User: Which surface of the target does this 92-residue minibinder cover? The target is a MobA-like NTP transferase domain-containing protein from Paenibacillus.

Target: MIALKIAGIYLAAGQSTRMGVSKVSRKLSLGVALGSVALAELERCGLAPLVVVVRADDKLEWLPPEIGEPGARRTETCLTAHLGLSFSLRCGLNAVLPHDPDAVVVALADQPFVTKDLVNRLIEAFRRTPGLDYAASSGNGTMMPPALFARSVFPSLQQLDGDRGAGRILNSSEFKGAVIEDDTPLFAMDADTEGDFLNVQRQWLLQNTRQEDFTGK

Starting binder: MSDDRRDRRFERFGERWERIIEELEAIVRELAEDGDDDSREILKELLEVLAEGLSKVAKMIKRVKDPRLRAILLKAYIAMDRLANEIARILR

Predicted starting complex, target first:
């Protein structure tokens, strides 16, 4: 059996919030930054390399300790991130291509509830389906990140326009894809707006409450 | 016929870019090997020029509709981005 080489691209170069604070650096709880949650999950998926794409002004204080092999996680600066998500993706792809991967997994740092199990299902769909061009996550019938793209799709990823992600590829009859549907798509929660962030923070706190005084006494 | 002339012009433009980037890569490698303060200052200035160029090329990529010109701009962007990140790693 020939081992497939699967790289990861973690897009963390979204716009800074007001007051210059990076969105990915905002705290969900004490010691837990928005961008750190899904990154920790991706580090457990055997992605080599795992490239974290950041803004030039990111101080990287939100990055958790590395879990995997030294050097497996890399940070790449995207000097053009402010011009659209496609440029962040190009920067990430440019960084993984010298490693000659068979596929890349693309995930967004503002989707903190993406799990290693979801990502592993994308990887397994690719492993088990010869000729697959992509595998995409779907919540309530809508395809969205995280997604896996085979090497056959890399030129098309390089050509994406503007702020639209890979949706053009996922809707094209040119490519053969698999869809990993999630019945309760918590992974689809993102932190685009201030209200979205507060909803994400509430969900995080609810999931991470460890003790309740059931008796109320 | 005019399409053929434009095609050859785009091909020559792409070849010029490739040669320019190769020369810059060689210069970066030489400056990294030297490692002195003057060499590091030249690398900082080159990074600033690349950052400005990347911004301009990225904006052209957003506007240009001709797929052949766009492909050349994408190749230029990719090469410049790799070089800029290489310089950034050297300076760190």
């Amino acid at each position: 059996m020939i081992a497939l080489k699967i790289a990861g691209i973690y897009l963390a170069a979204g716009q800074s919030t007001r007051m210059g604070v990076s969105k990915v650096s905002r705290k969900l709880s004490l010691g837990v930054a928005l961008g750190s949650v899904a990154l920790a999950e991706l580090e457990r998926c055997g992605l080599a390399p795992l490239v974290v794409v950041v803004r030039a002004d990111d101080k990287l204080e939100w990055l958790p300790p590395e879990i995997g092999e030294p050097g497996a996680r890399r940070t790449e600066t995207c000097l053009t991130a402010h011009l659209g998500l496609s440029f962040s993706l190009r920067c990430g792809l440019n960084a993984v291509l010298p490693h000659d991967p068979d596929a890349v997994v693309v995930a967004l740092a503002d989707q903190p509830f993406v799990t290693k199990d979801l990502v592993n299902r994308l990887i397994e769909a690719f492993r088990r389906t010869p000729g697959l061009d992509y595998a995409a996550s779907s919540g309530n019938g809508t395809m969205m990140p995280p997604a896996l793209f085979a090497r056959s799709v890399f030129p098309s990823l390089q050509q994406l326009d503007g702020d639209r992600g890979a949706g053009r590829i996922l809707n094209s009859s040119e490519f053969k894809g698999a869809v990993i549907e999630d019945d309760t798509p918590l992974f689809a929660m993102d932190a685009d707006t201030e209200g979205d962030f507060l909803n994400v923070q509430r969900q995080w706190l609810l999931q991470n409450t460890r003790q309740e005084d059931f008796t109320g006494k | 016929m005019s399409d053929d002339r434009r095609d050859r012009r785009f091909e020559r433009f792409g070849e010029r870019w490739e040669r320019i980037i190769e020369e810059l890569e060689a210069i970066v490698r030489e400056l990294a090997e030297d490692g002195d303060d003057d060499s590091r200052e030249i690398l900082k200035e080159l990074l600033e020029v690349l950052a400005e160029g990347l911004s301009k090329v990225a904006k052209m990529i957003k506007r240009v509709k001709d797929p052949r010109l766009r492909a050349i701009l994408l190749k230029a962007y990719i090469a410049m981005d790799r070089l800029a990140n290489e310089i950034a790693r050297i300076l760190r």

Model: The binder's second and third helices cover the target's loop residues L79 and T80 and helical residues L83, F87, R90 and N94, reaching a strand at E76 and T77. Every structure and effect described here comes from computational prediction, with nothing measured.

User: Would S55D/N85S make the binder better or worse?

Model: Better, the prediction says. On helix 2, S55 only grazes the target, whereas D55 hydrogen-bonds to target H82. On helix 3, the shorter S85 gives up a hydrogen bond to the backbone of target T77, and binder I61 also leaves target F87. The new bond may outweigh those losses, though neither replacement is tested alone. Both carry forward.

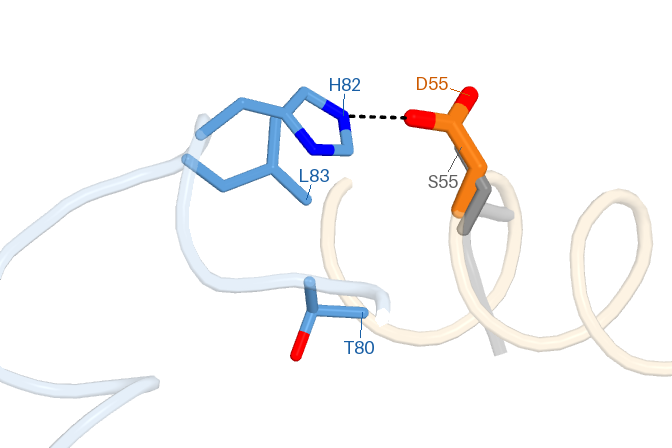
S55D beside target T80, H82 and L83, with the old side chain gray, the new one orange and target residues blue. Only one of the repeated predictions is pictured each time, with dashes for its possible hydrogen bonds; the text goes by what most predictions agree on, which may be fewer bonds.

User: Would K59R outcompete the best design so far?

Model: Plausibly not; they look evenly matched in the model. Lysine and arginine both rest against target L83 from helix 2, presumably through their similar hydrocarbon stems. K59 stays.

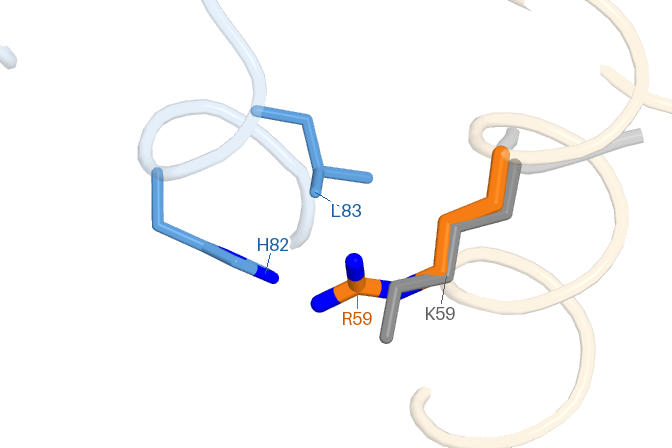
K59R beside target H82 and L83.

User: Does L47R/A51S/A84G/R92Q hold onto the target as well as before?

Model: No, it is predicted to hold far less well. Binder L47, A51 and A84 originally skim target L79, and the terminal R92 lies against target L60. The mutant cannot be placed reliably. More polar surroundings for that L79, or a helix loosened by glycine, could be responsible. None is kept.

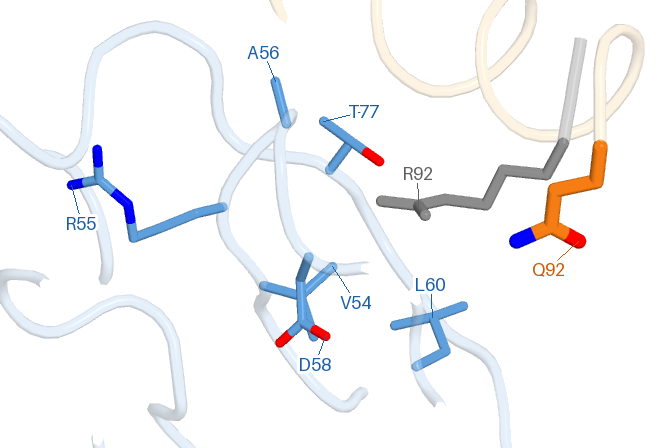
R92Q, overlaid on the earlier pose, near target R55, D58, L60 and T77.

User: With R70K/Y77H/D81N, is binding tightened or loosened?

Model: Greatly loosened, by the look of the prediction. Before these helix 3 replacements, R70 hydrogen-bonds to the backbone of target Q159, D81 to target N94, and Y77 to target T80 while leaning on target F87 and R90. No dependable pose emerges, so the blame cannot be divided, and the set is dropped.

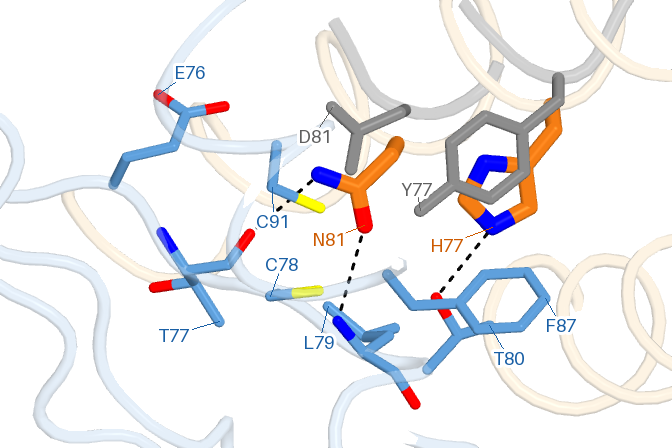
Y77H/D81N near target T77, L79, T80 and F87.

User: Would V49G/A58G/K59R/A79L make binding worse or better?

Model: Better, as modelled. On helix 2, A58 sits against target T80 and F87, while G58 only brushes target L83 and F87. Binder I61 regains its contact with F87, perhaps because losing a methyl group lets the helix settle closer. R59 keeps the contact with target L83, and binder positions 49 and 79 make no lasting contact before or after. All four carry forward, with individual credit unresolved.

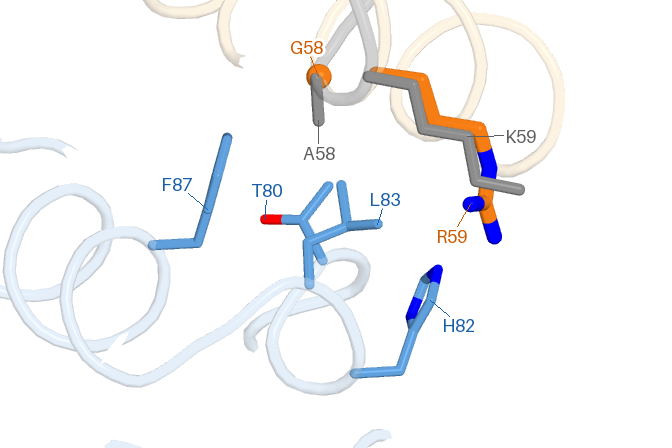
A58G/K59R beside target T80, H82, L83 and F87.

User: Would I78K/M80I outcompete the best design so far?

Model: No, it is expected to lose by a wide margin. On helix 3, I78 makes a backbone hydrogen bond to target N94, and M80 has no stable target contact. The mutant has no trustworthy pose, so contacts leave the loss unexplained. The pair is discarded.

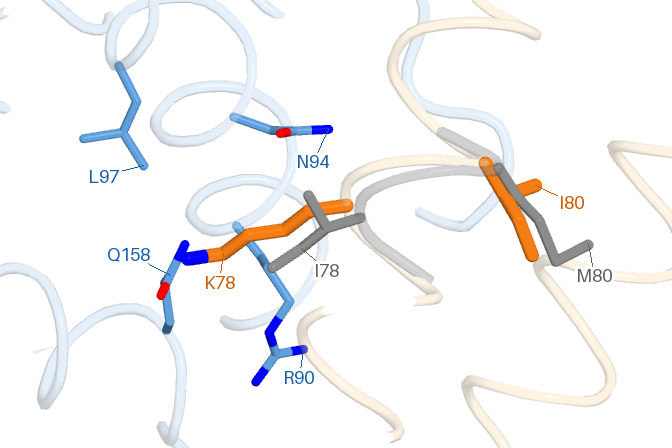
I78K/M80I, overlaid on the earlier pose, near target R90, N94, L97 and Q158.

User: Does A71N/M80I/R89D hold on as well as before?

Model: No, its computed hold is far weaker, and it adopts a different pose. Binder R89, on helix 3, forms a salt bridge with target E76, whereas the shorter, negative D89 finds no steady partner. That could matter, but so could effects within the binder from positions 71 and 80, which engage the target in neither version. All three are left behind.

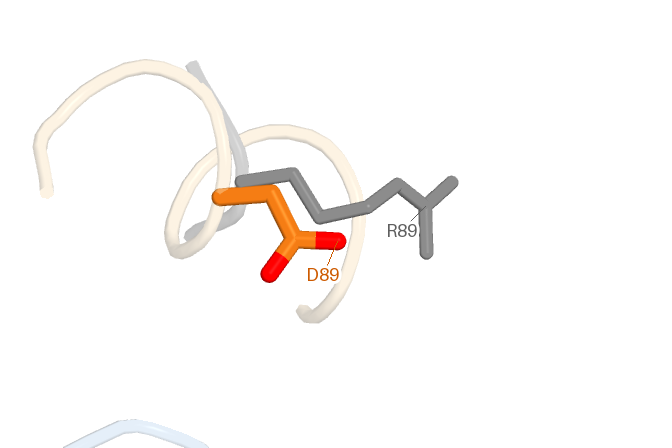
R89D, with the earlier binder overlaid on the mutant's pose.

User: Does L54A/L74W tighten or loosen binding?

Model: It loosens it sharply in the prediction. L54 on helix 2 meets target L79, and L74 on helix 3 meets target R90 and Q159. The mutant's placement is uncertain. Alanine may remove a useful hydrophobic contact, or tryptophan may fit poorly among these particular neighbours. Neither is adopted.

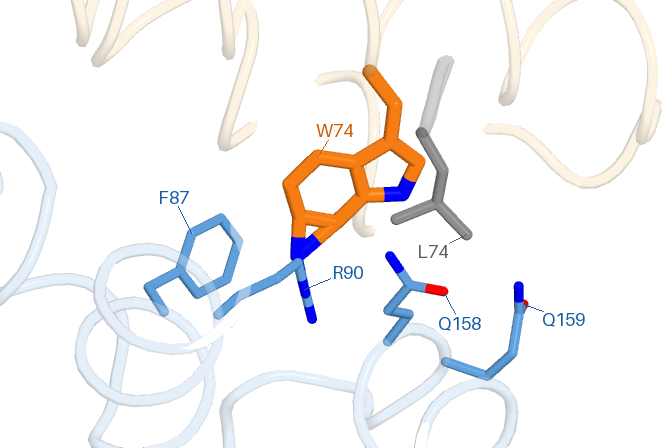
L74W near target F87, R90, Q158 and Q159.

User: Would G58M/R70G/A84V/R89E make this a better or worse binder?

Model: Far worse, according to the model, which finds no convincing pose. Binder G58 lies close to target L83 and F87, and A84 close to target L79, so larger side chains may crowd them. The other replacements remove the positive charges that pair binder R70 with target D161 and binder R89 with target E76. The design stays unchanged.

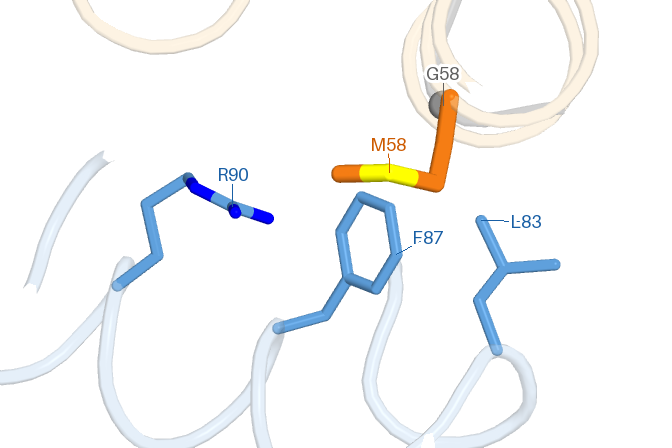
G58M, overlaid on the earlier pose, near target L83, F87 and R90.

User: Would L74W/I78K/D81N outcompete the best design so far?

Model: Yes, it is predicted to. Along helix 3, W74 keeps leucine's contact with target R90 and trades target Q159 for F87, a natural partner for an aromatic ring. K78 rests against target N94 in place of the earlier backbone hydrogen bond. N81 exchanges aspartate's bond to N94 for bonds to the target backbone at T77 and L79, which suits an amide able to both donate and accept.

Elsewhere, binder Y77 shifts from target R90 to C91, A84 settles against target L79, and S85 bonds to the backbone of target T77. Binder R70 loses its bond to target Q159 but escapes the like charge of target R90. Each replacement has appeared in a losing mutant, so its companions seem to matter. All three carry forward.

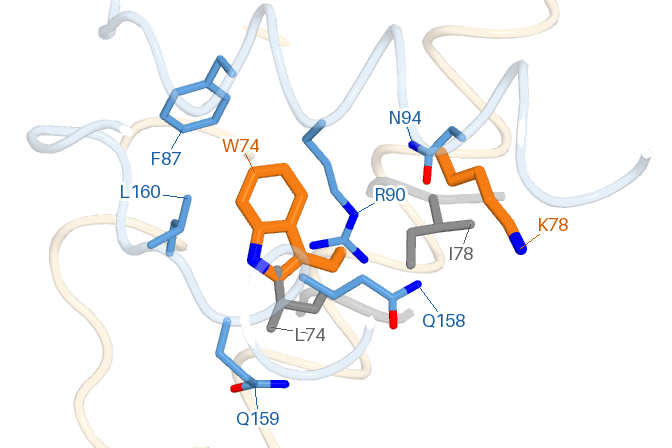
L74W/I78K near target F87, R90, N94 and Q159.

User: Does A51K/D55S/I61L/A84M keep as good a grip?

Model: No, the modelled grip is much poorer, with no reliable pose. Binder A51 and A84 flank target L79, where long side chains may not fit. Serine could also forfeit D55's bond to target H82, and leucine could alter I61's fit against target F87. The set is dropped.

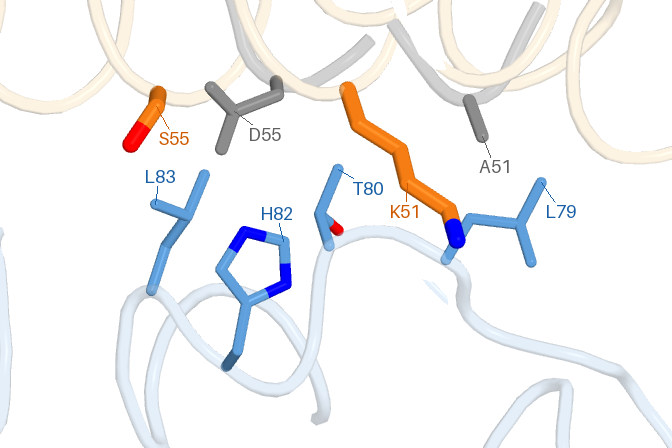
A51K/D55S beside target L79, T80, H82 and L83.

User: With D55N/K62R/S85D, is binding tighter or looser?

Model: Far looser, as computed. All three original residues hydrogen-bond to the target: D55 to H82, K62 to the L83 backbone, and S85 to the T77 backbone. K62, on helix 2, also touches target F87 and pairs with target D161. Changes in charge and shape may upset these bonds, but the mutant's pose is too uncertain to tell. None is retained.

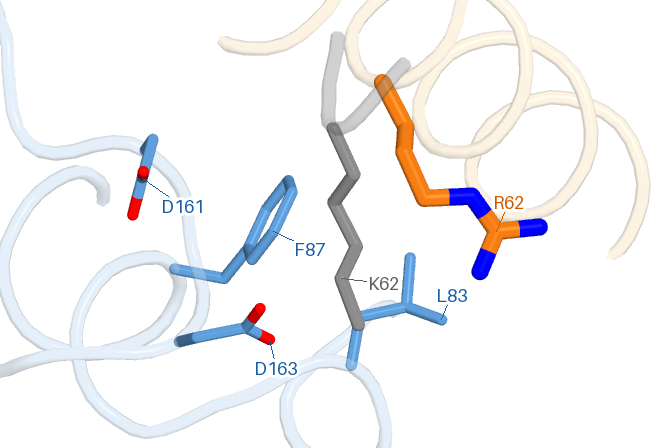
K62R, overlaid on the earlier pose, near target L83, F87, D161 and D163.

User: Would Y77H alone make binding worse or better?

Model: Better, in the prediction. Histidine preserves tyrosine's hydrogen bond to target T80 and its fit against T80 and F87, losing only the contact with target C91. The smaller ring may sit more comfortably a turn from binder W74, although the contacts do not establish why. H77 carries forward.

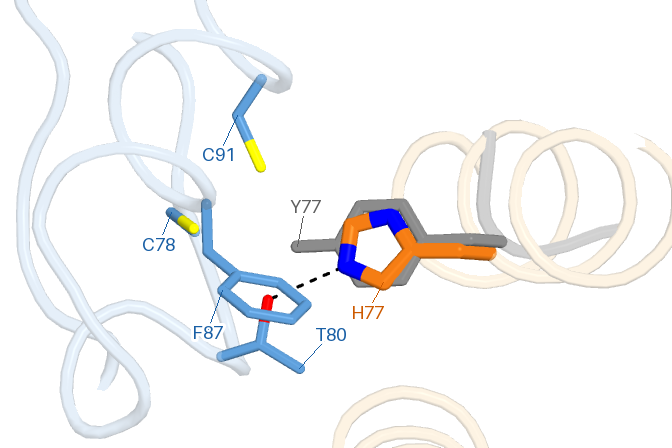
Y77H among target C78, T80, F87 and C91.

User: Would R70K/R89D outcompete the best design so far?

Model: Probably not; their predicted binding is about equal. Neither arginine now contacts the target steadily. K70 gains a salt bridge to target D161, and D89 just grazes target T75 and T77. Reversing the charge at 89 may cost little because its bridge to target E76 is already absent. Both arginines stay.

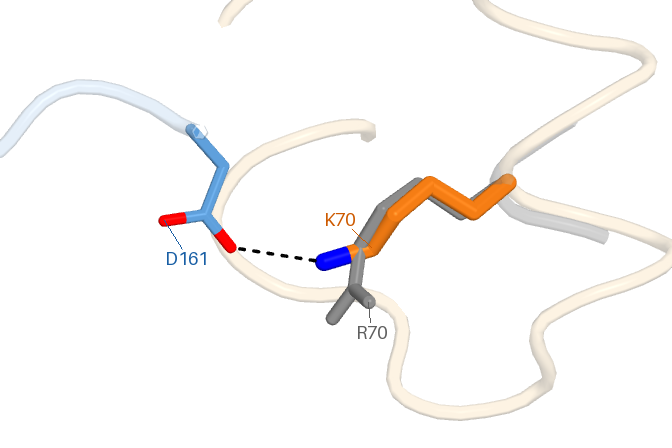
R70K beside target D161.

User: Does R29N/R70K/K75R hold on as well as before?

Model: Yes, about as well, the model suggests. K70 again pairs with target D161, while position 29 on helix 1 and position 75 on helix 3 make no lasting contact either way. The bridge seems to add little, perhaps because water competes for those charges. These replacements are not kept.

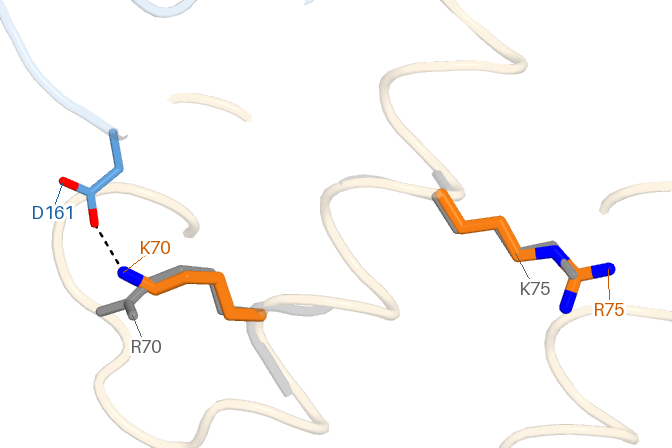
R70K/K75R with target D161.

User: Which design comes out best, and what does this target want from a binder?

Model: The best carries V49G/S55D/A58G/K59R/L74W/Y77H/I78K/A79L/D81N/N85S. It is predicted to bind far better than the start, with a confidently modelled interface.

Final binder: MSDDRRDRRFERFGERWERIIEELEAIVRELAEDGDDDSREILKELLEGLAEGLDKVGRMIKRVKDPRLRAILWKAHKLMNRLASEIARILR

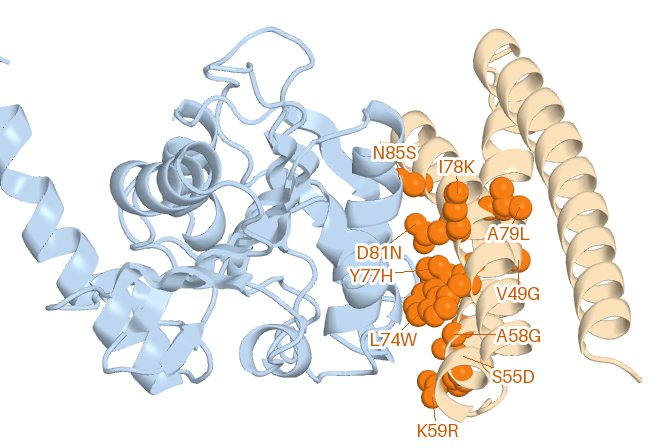
The final complex, with the target pale blue, the binder pale orange and side chains that differ from the start as orange spheres.

The predictions favor surrounding target F87 with aromatic rings at binder positions 74 and 77, hydrophobic I61 and the long stem of K62. They favor leucine at 54 against target L79, and lysine or arginine at 59 against target L83. Binder K78 covers target N94, and A88 meets target T77.

Around this packing, they favor polar side chains that hydrogen-bond to the target: D55 to H82, H77 to T80, and K62, N81 and S85 to its backbone. Binder R92 adds bonds to target T77 and the target backbone at R55 and D58.

They lean toward small residues at binder positions 51, 58 and 84, and against trimming L54 or introducing M80I, though these cautions all come from combined replacements. An added salt bridge to target D161 brings no evident predicted gain.